# Nanobody binding to a Terrabacteria thiamine diphosphokinase

Covering hydrophobic side chains without stranding nearby charges was the chemical problem at this site on a thiamine diphosphokinase from the Terrabacteria group. Its strands and helix presented phenylalanine, isoleucine and leucine, bordered by loops carrying acidic residues and a lysine. The structures and binding effects described here may be plausible, but all were computed and none was measured.

Target sequence: MIIKIVCNGEDSFSKLYSHDDNEFIIGVDGGCKVLIDNNVDIDLAMGDFDSFPLEEARKYTKHILVLRKDKDKSDLDMVLDQVHTLYDVTKIIIYNATGGRLDHYHGIINALCKEEKYPIEVVNATNYITTFYGEKEFVNDGYKYFSFFALEDNTIITIVDFKYQIQSHTLNRFDNLCLSNELENKGVVRTNKKIIMYKSK

Starting nanobody (VHH): QVQLVESGGGLVQAGGSLRLSCAASGSIRSFVYYGWYRQAPGKERELVAAILTGFGVTYYADSVKGRFTISRDNAKNTVYLQMNSLKPEDTAVYYCAAGRRSYEPQYWGQGTQVTVSS

A model of the two together, with the target as the first chain:
């Protein structure tokens, strides 16, 4: 099951969304309005509903979870906690979560990096963000830049058939060596530890 | 390979109570949605109550709010509908439904008759 979470940040949902047969769609606060405006059915509406009225949400979905404001967690964190209790989740895609406050962005990256059960993908009009471990093949899929950052020290990275190649290099946290690589056709990245990966336009 | 089996229907006097059970079996691991529907003679099937498992979110039709309660026993893969303060208007065949999506049930039980006499 693919969980698709739609937030109320900078809107790029209509350009990025495509239907999947095994999707389950969660609208978060004003993200519900985005789904409604795009004629996408809402499986579950969640949030404190301070930016999108609860009574409006009730017109478009029967399934609503009102979240109390928790000073220790954002609405997105609480949504991710609920999804973590589900079985058979293959990945999460998060739409419209970026473009605002940078401290919220940092919180999203923390959530993406700490998840161990399934990959989390964060997408906007110009970026695709995820984590991976081991070997991953890359193709020219319309992104211009490919960036890789170690999540812990002593990460061994190999980059093959990219513009900038590297063989069995020790990449540490906060190293920017693997920022803004480029791919013409196909390439491979191998790691011995989980890394964060960006595709950017 | 998915089966939904309803039980607990019957004849009851107005003001009485019944508890319906829906035992789910087979390839149900991905199921998030469980719902109770009813169909009275000459009427369309209507959603009465629903639960999203894992989230704990419930829905009730306005006609049953405060009288009916949906719950799930995860260990038994069983969904219950506790029906209190029953009215003659609650007379119908009650169906259990389940699936991955909250608005597209994939599987249906055979139904159980509930009859409320005045």
């Amino acid at each position: 099951m693919i969980i698709k979470i739609v937030c109320n940040g900078e809107d790029s949902f209509s350009k990025l969304y495509s239907h999947d047969d095994n999707e389950f769609i969660i609208g978060v606060d004003g993200g519900c309005k985005v789904l409604i405006d795009n004629n996408v059915d809402i499986d579950l509406a969640m949030g404190d509903f301070d930016s999108f009225p609860l009574e409006e949400a009730r017109k478009y979905t029967k399934h609503i979870l009102v979240l109390r404001k928790d000073k220790d967690k954002s609405d997105l964190d609480m949504v991710l906690d609920q999804v973590h209790t589900l079985y058979d989740v293959t990945k999460i895609i998060i739409y419209n979560a970026t473009g605002g406050r940078l401290d919220h962005y940092h919180g999203i990256i923390n959530a993406l990096c700490k998840e161990e059960k399934y990959p989390i993908e964060v997408v906007n009009a110009t970026n695709y963000i995820t984590t991976f471990y081991g070997e991953k093949e890359f193709v020219n899929d319309g992104y211009k830049y490919f960036s890789f950052f170690a999540l812990e020290d002593n990460t061994i990275i190999t980059i093959v058939d990219f513009k900038y190649q590297i063989q069995s290099h020790t990449l540490n946290r906060f190293d920017n060596l693997c920022l803004s690589n480029e791919l013409e056709n196909k390439g491979v990245v191998r790691t011995n530890k989980k890394i964060i990966m960006y595709k950017s336009k | 390979q998915v089966q939904l089996v309803e039980s607990g229907g019957g004849l009851v006097q107005a003001g009485g109570s019944l508890r319906l059970s829906c035992a789910a079996s087979g390839s149900i691991r991905s199921f998030v949605y469980y719902g109770w529907y009813r169909q009275a003679p000459g009427k369309e099937r209507e959603l009465v109550a629903a639960i999203l498992t894992g989230f704990g979110v419930t829905y009730y039709a306005d006609s049953v709010k405060g009288r009916f309660t949906i719950s799930r026993d995860n260990a038994k893969n069983t969904v219950y509908l506790q029906m209190n303060s029953l009215k003659p208007e609650d007379t119908a065949v009650y169906y259990c439904a389940a699936g991955r999506r909250s608005y597209e049930p994939q599987y249906w039980g055979q139904g159980t008759q509930v009859t409320v006499s005045s």

Numbering is sequential along each chain, with no antibody scheme applied. Each variant was built on the working design, the best one up to that point, and compared with it. All substitutions were in the binder.

## The loops across the site

The binder bearing G54L in CDR2 and R101H, S102Y and Y103R in CDR3 was predicted to stick about as well as the starting design, which was retained. L54 traded glycine's backbone hydrogen bond to target T85 for packing on F24, L44, Q82, V83 and L86, while binder F55 lost F24, I26 and L86. H101 gave up the salt bridges to target E23 and D43, Y102 lost the hydrogen bonds to D43, and R103 formed salt bridges with D41 and D43. Gains and losses may have cancelled.

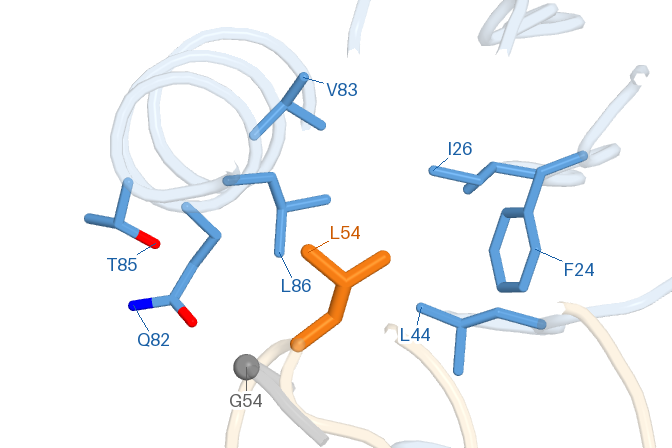
G54L near target F24, L44, Q82, V83, T85 and L86, with the old side chain in gray, the new one in orange and target residues in blue. Only one of the repeated predictions is pictured each time, with dashes for its possible hydrogen bonds; the text follows the consensus of the predictions, so the two can differ.

The verdict on V32M in CDR1 was a predicted gain, and it became the working design. Valine had packed on target M1 and F24; methionine kept both and reached L86, while binder L52 gained contact with F24. The longer, flexible side chain probably covered this hydrophobic patch more fully.

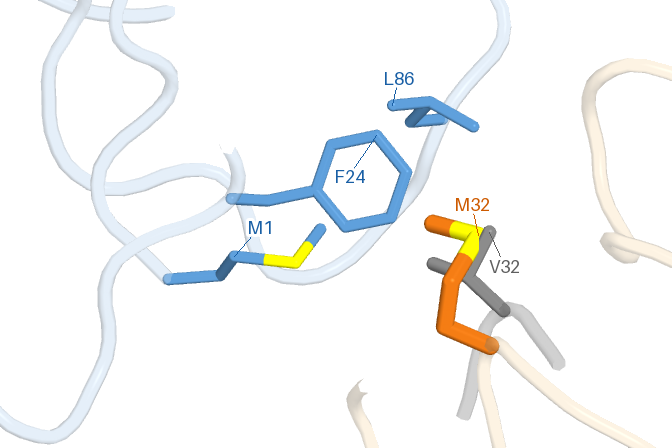
V32M with target M1, F24 and L86.

With Y103T in CDR3, predicted binding was stronger, and the substitution was carried forward. Tyrosine had packed on target D41 and hydrogen-bonded to T61 and the I42 backbone; threonine kept only the D41 contact. Binder R100 gained packing on target M1, and S102 a hydrogen bond to H63. The smaller residue may have let the loop settle, since its own contacts did not explain the gain.

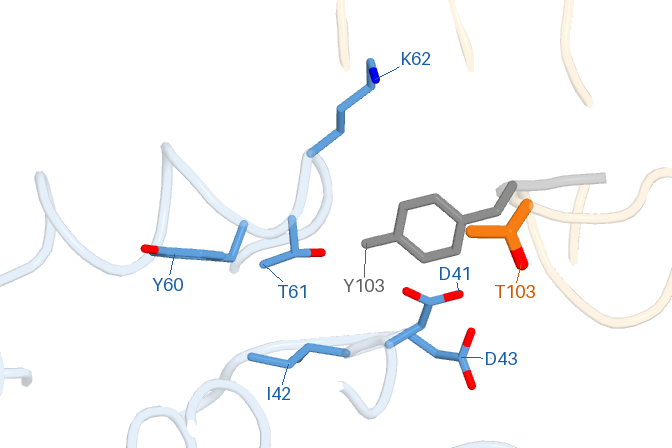
Y103T near target D41, I42, D43, T61 and K62.

## Around target K62 and H63

The binder bearing V57S in CDR2 was predicted to stick less well and was set aside. Valine had packed on target L44, H63 and L65, whereas serine only grazed L44, H63 and I64. Binder S102 also lost its hydrogen bond to H63. In this background, serine apparently gave up nonpolar contact with nothing in return.

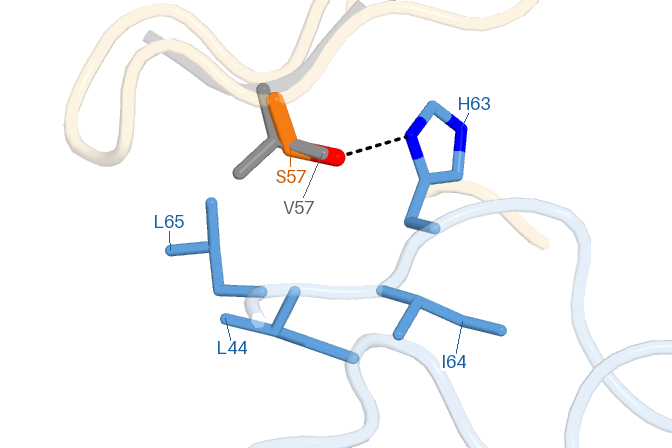
V57S with target L44, H63, I64 and L65.

A variant combining F31I and Y33E in CDR1, V57S in CDR2 and P105V in CDR3 was computed to be beneficial, and all four entered the working design. Y33 had packed on target H63; E33 hydrogen-bonded to it and formed a salt bridge with K62. This time S57 hydrogen-bonded to H63 as well as packing on it. Binder S102 gained hydrogen bonds to target D43, while R100 lost its contacts with M1, D21 and N22. Positions 31 and 105 had no steady target contact before or after.

Replacing the bulky tyrosine may have allowed a polar network that suited serine at 57, although no single substitution could be credited.

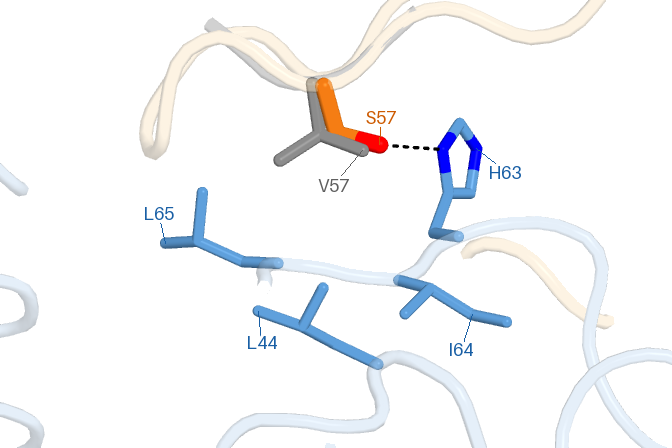
V57S, as part of the combined variant, with target L44, H63, I64 and L65.

## CDR2 and its neighbors on the hydrophobic patch

With S30D and E33D in CDR1 and L52F and S57Q in CDR2, predicted binding was far weaker, and the variant was dropped. It could not be placed reliably on the target, so its contacts were unknown. Previously, E33 and S57 had engaged target H63, L52 had packed on F24, L44 and H63, and S30 had lain near D88. A shortened acid, crowding or charge repulsion could each have contributed.

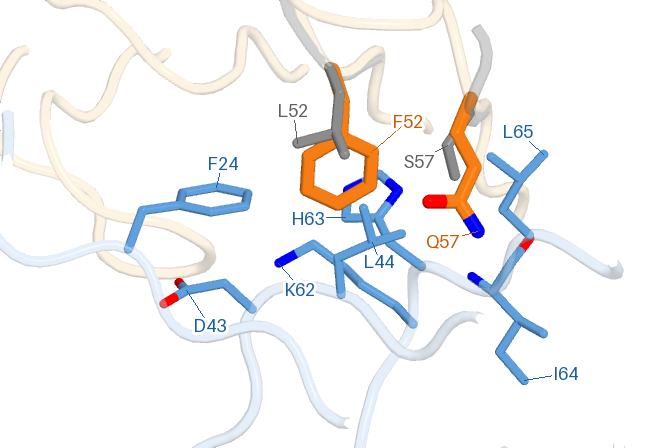
L52F and S57Q laid onto the earlier design's pose, near target F24, L44, K62 and H63.

The binder bearing L52V alone was expected to stick less well, so leucine stayed. Valine kept contact with target H63 but no longer reached F24 or L44. Binder F55 also lost its packing on F24, and S57 its packing on H63. Leucine's extra length seemed to support the surrounding contacts as well as its own.

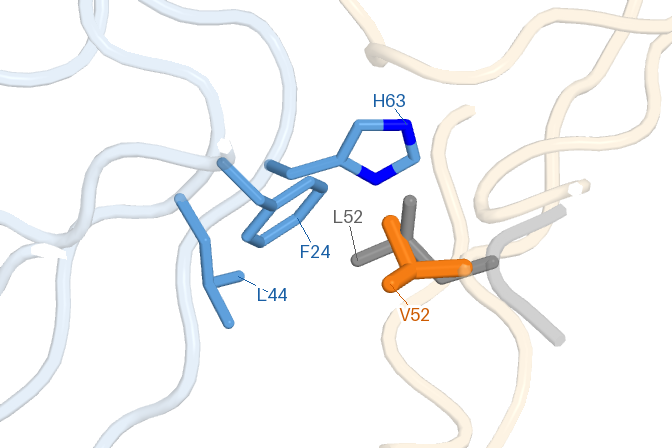
L52V with target F24, L44 and H63.

The computed verdict on G54N, F55W and S57K in CDR2 with S102Y in CDR3 was strongly detrimental, and none was kept. No trustworthy binding geometry emerged. In the working design, G54 had skimmed target T85 and L86, F55 had nestled among F24, I26, L44, Q82, V83 and L86, and S57 and S102 had hydrogen-bonded to H63 and D43, respectively. Every replacement was larger, so crowding was plausible, but its source was unresolved.

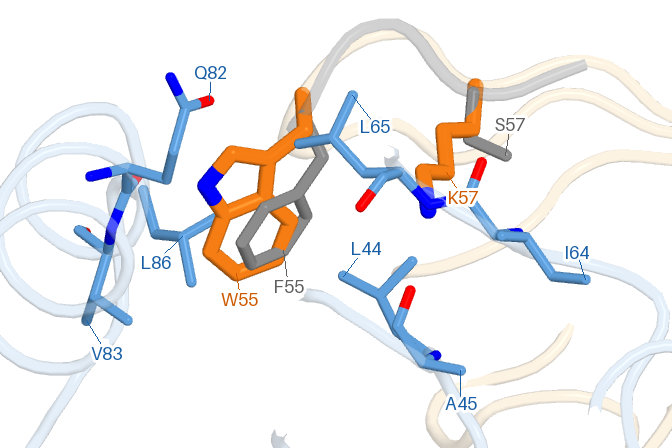
F55W and S57K laid onto the earlier design's pose, near target L44, I64, L65, Q82, V83 and L86.

## The rim of the site

With S102A in CDR3, predicted binding was about the same, and serine was retained. Alanine lost the hydroxyl's hydrogen bonding to target D43, but still packed on D43 and kept the backbone hydrogen bonds to D43 and K62. The main chain appeared to do the useful work here.

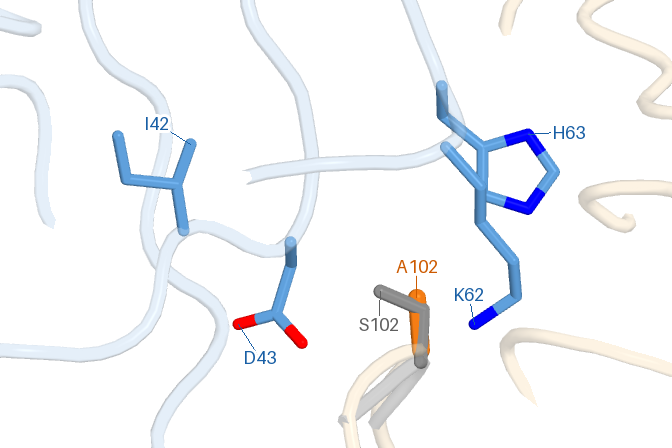
S102A with target I42, D43, K62 and H63.

The binder bearing G54N alone was predicted to stick as well as the working design, which stayed unchanged. Where glycine had made only glancing contact, asparagine hydrogen-bonded to the side chain and backbone of target T85 and packed on L86. Binder F55 lost contact with target I26, possibly offsetting these additions.

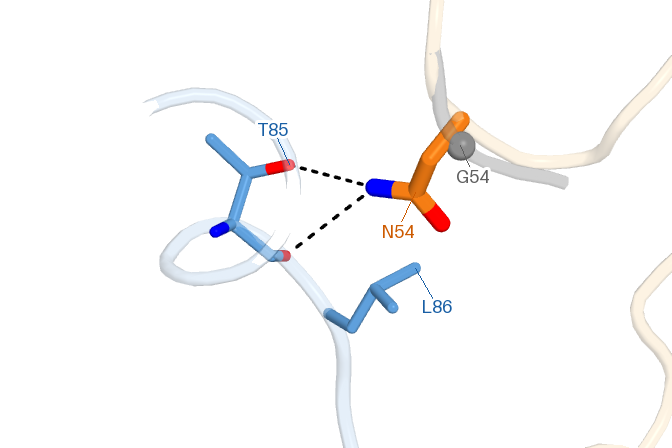
G54N with target T85 and L86.

S30H in CDR1 came out as inconsequential for predicted binding and was not adopted. Serine and histidine both merely brushed target D88, suggesting that this position lay too far out for the ring to matter.

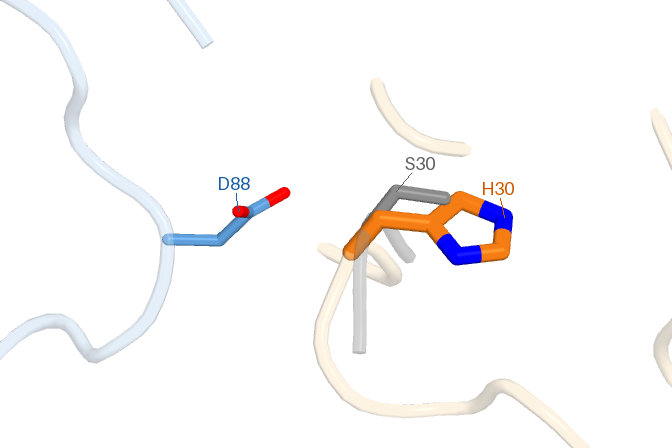
S30H with target D88.

## The side chains facing target H63

With E33H in CDR1, modelled binding was weaker, so glutamate remained. Histidine hydrogen-bonded to target H63 and packed on it, but the salt bridge to K62 disappeared, as did binder S102's backbone hydrogen bond to K62. Binder R100 regained a hydrogen bond to the target D21 backbone. The result suggested that the negative charge facing K62 was worth more than ring contact with H63.

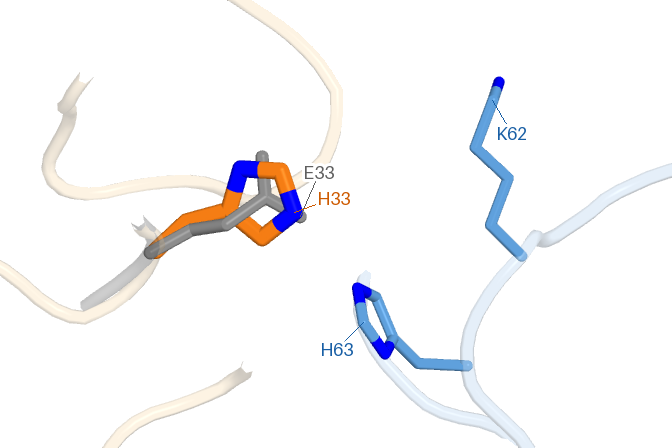
E33H with target K62 and H63.

The binder bearing L52T in CDR2 was predicted to stick far less well and was discarded. Like valine, threonine packed on target H63 and lost F24 and L44. The two are similar in size, so the larger penalty may have come from placing a hydroxyl beside hydrophobic residues.

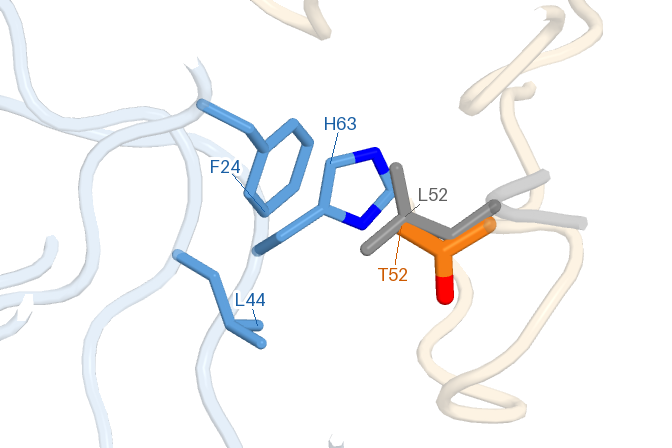
L52T with target F24, L44 and H63.

A variant with A50Y, I51T and S57L in CDR2 and R100Y in CDR3 was computed to be strongly detrimental and was not kept. Its position on the target was too uncertain to assign contacts. A50 had packed on target K62 and S57 had hydrogen-bonded to H63, while I51 lightly touched H63 and R100 skirted M1, N22 and F24. Added bulk at 50 or 57 might have disturbed the polar network, but the effects could not be separated.

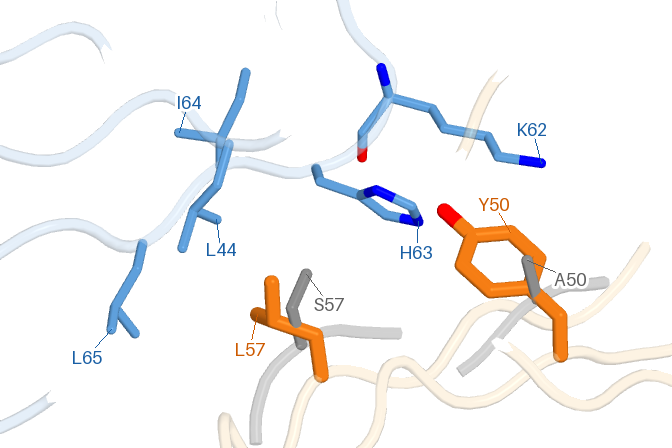
S57L and A50Y near target L44, K62, H63, I64 and L65.

## CDR1 beside target Y87

With R29S, predicted binding was about the same, and arginine stayed. Both residues made only marginal contact with target Y87 and D88. The arginine had formed no salt bridge with D88, which probably explained why its charge was dispensable.

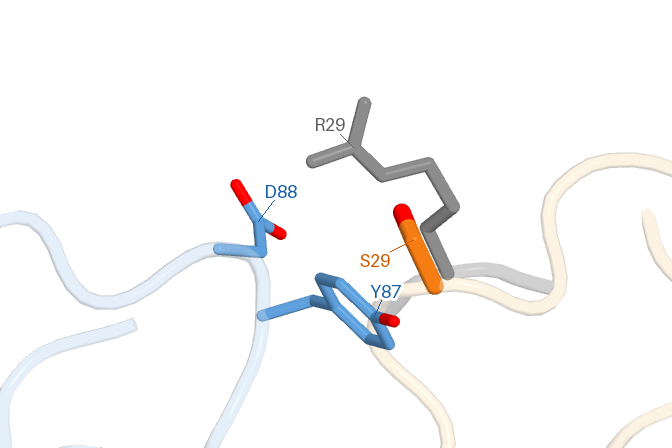
R29S with target Y87 and D88.

## The assembled interface

The best design carried F31I, V32M, Y33E, V57S, Y103T and P105V. It was predicted to bind far better than the starting nanobody, with a confidently modelled interface.

Final sequence: QVQLVESGGGLVQAGGSLRLSCAASGSIRSIMEYGWYRQAPGKERELVAAILTGFGSTYYADSVKGRFTISRDNAKNTVYLQMNSLKPEDTAVYYCAAGRRSTEVQYWGQGTQVTVSS

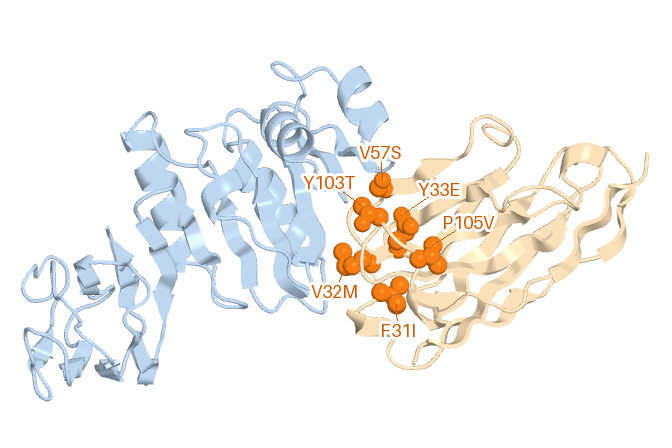
The whole final complex, with the target in pale blue, the binder in pale orange and side chains that differ from the start as orange spheres.

On the target's hydrophobic patch around F24, L44 and L86, the predictions favored nonpolar side chains with enough reach: methionine at binder position 32 and leucine at 52. Binder F55 made broad contact there, though it was never varied alone.

Beside target K62 and H63, they favored glutamate at 33. Serine at 57 fitted that setting but was unfavorable alone in the background containing Y33. Along the acidic edge, threonine was preferred to tyrosine at 103, position 102 accepted serine or alanine with its backbone bonds intact, and R101 paired with target E23 and D43, although its value was never isolated. Binder positions 29, 30 and 54 tolerated the single substitutions tried.

The predictions argued against a shorter or polar side chain at 52, giving up the charge at 33, and combinations that added bulk at several closely packed positions, particularly in CDR2.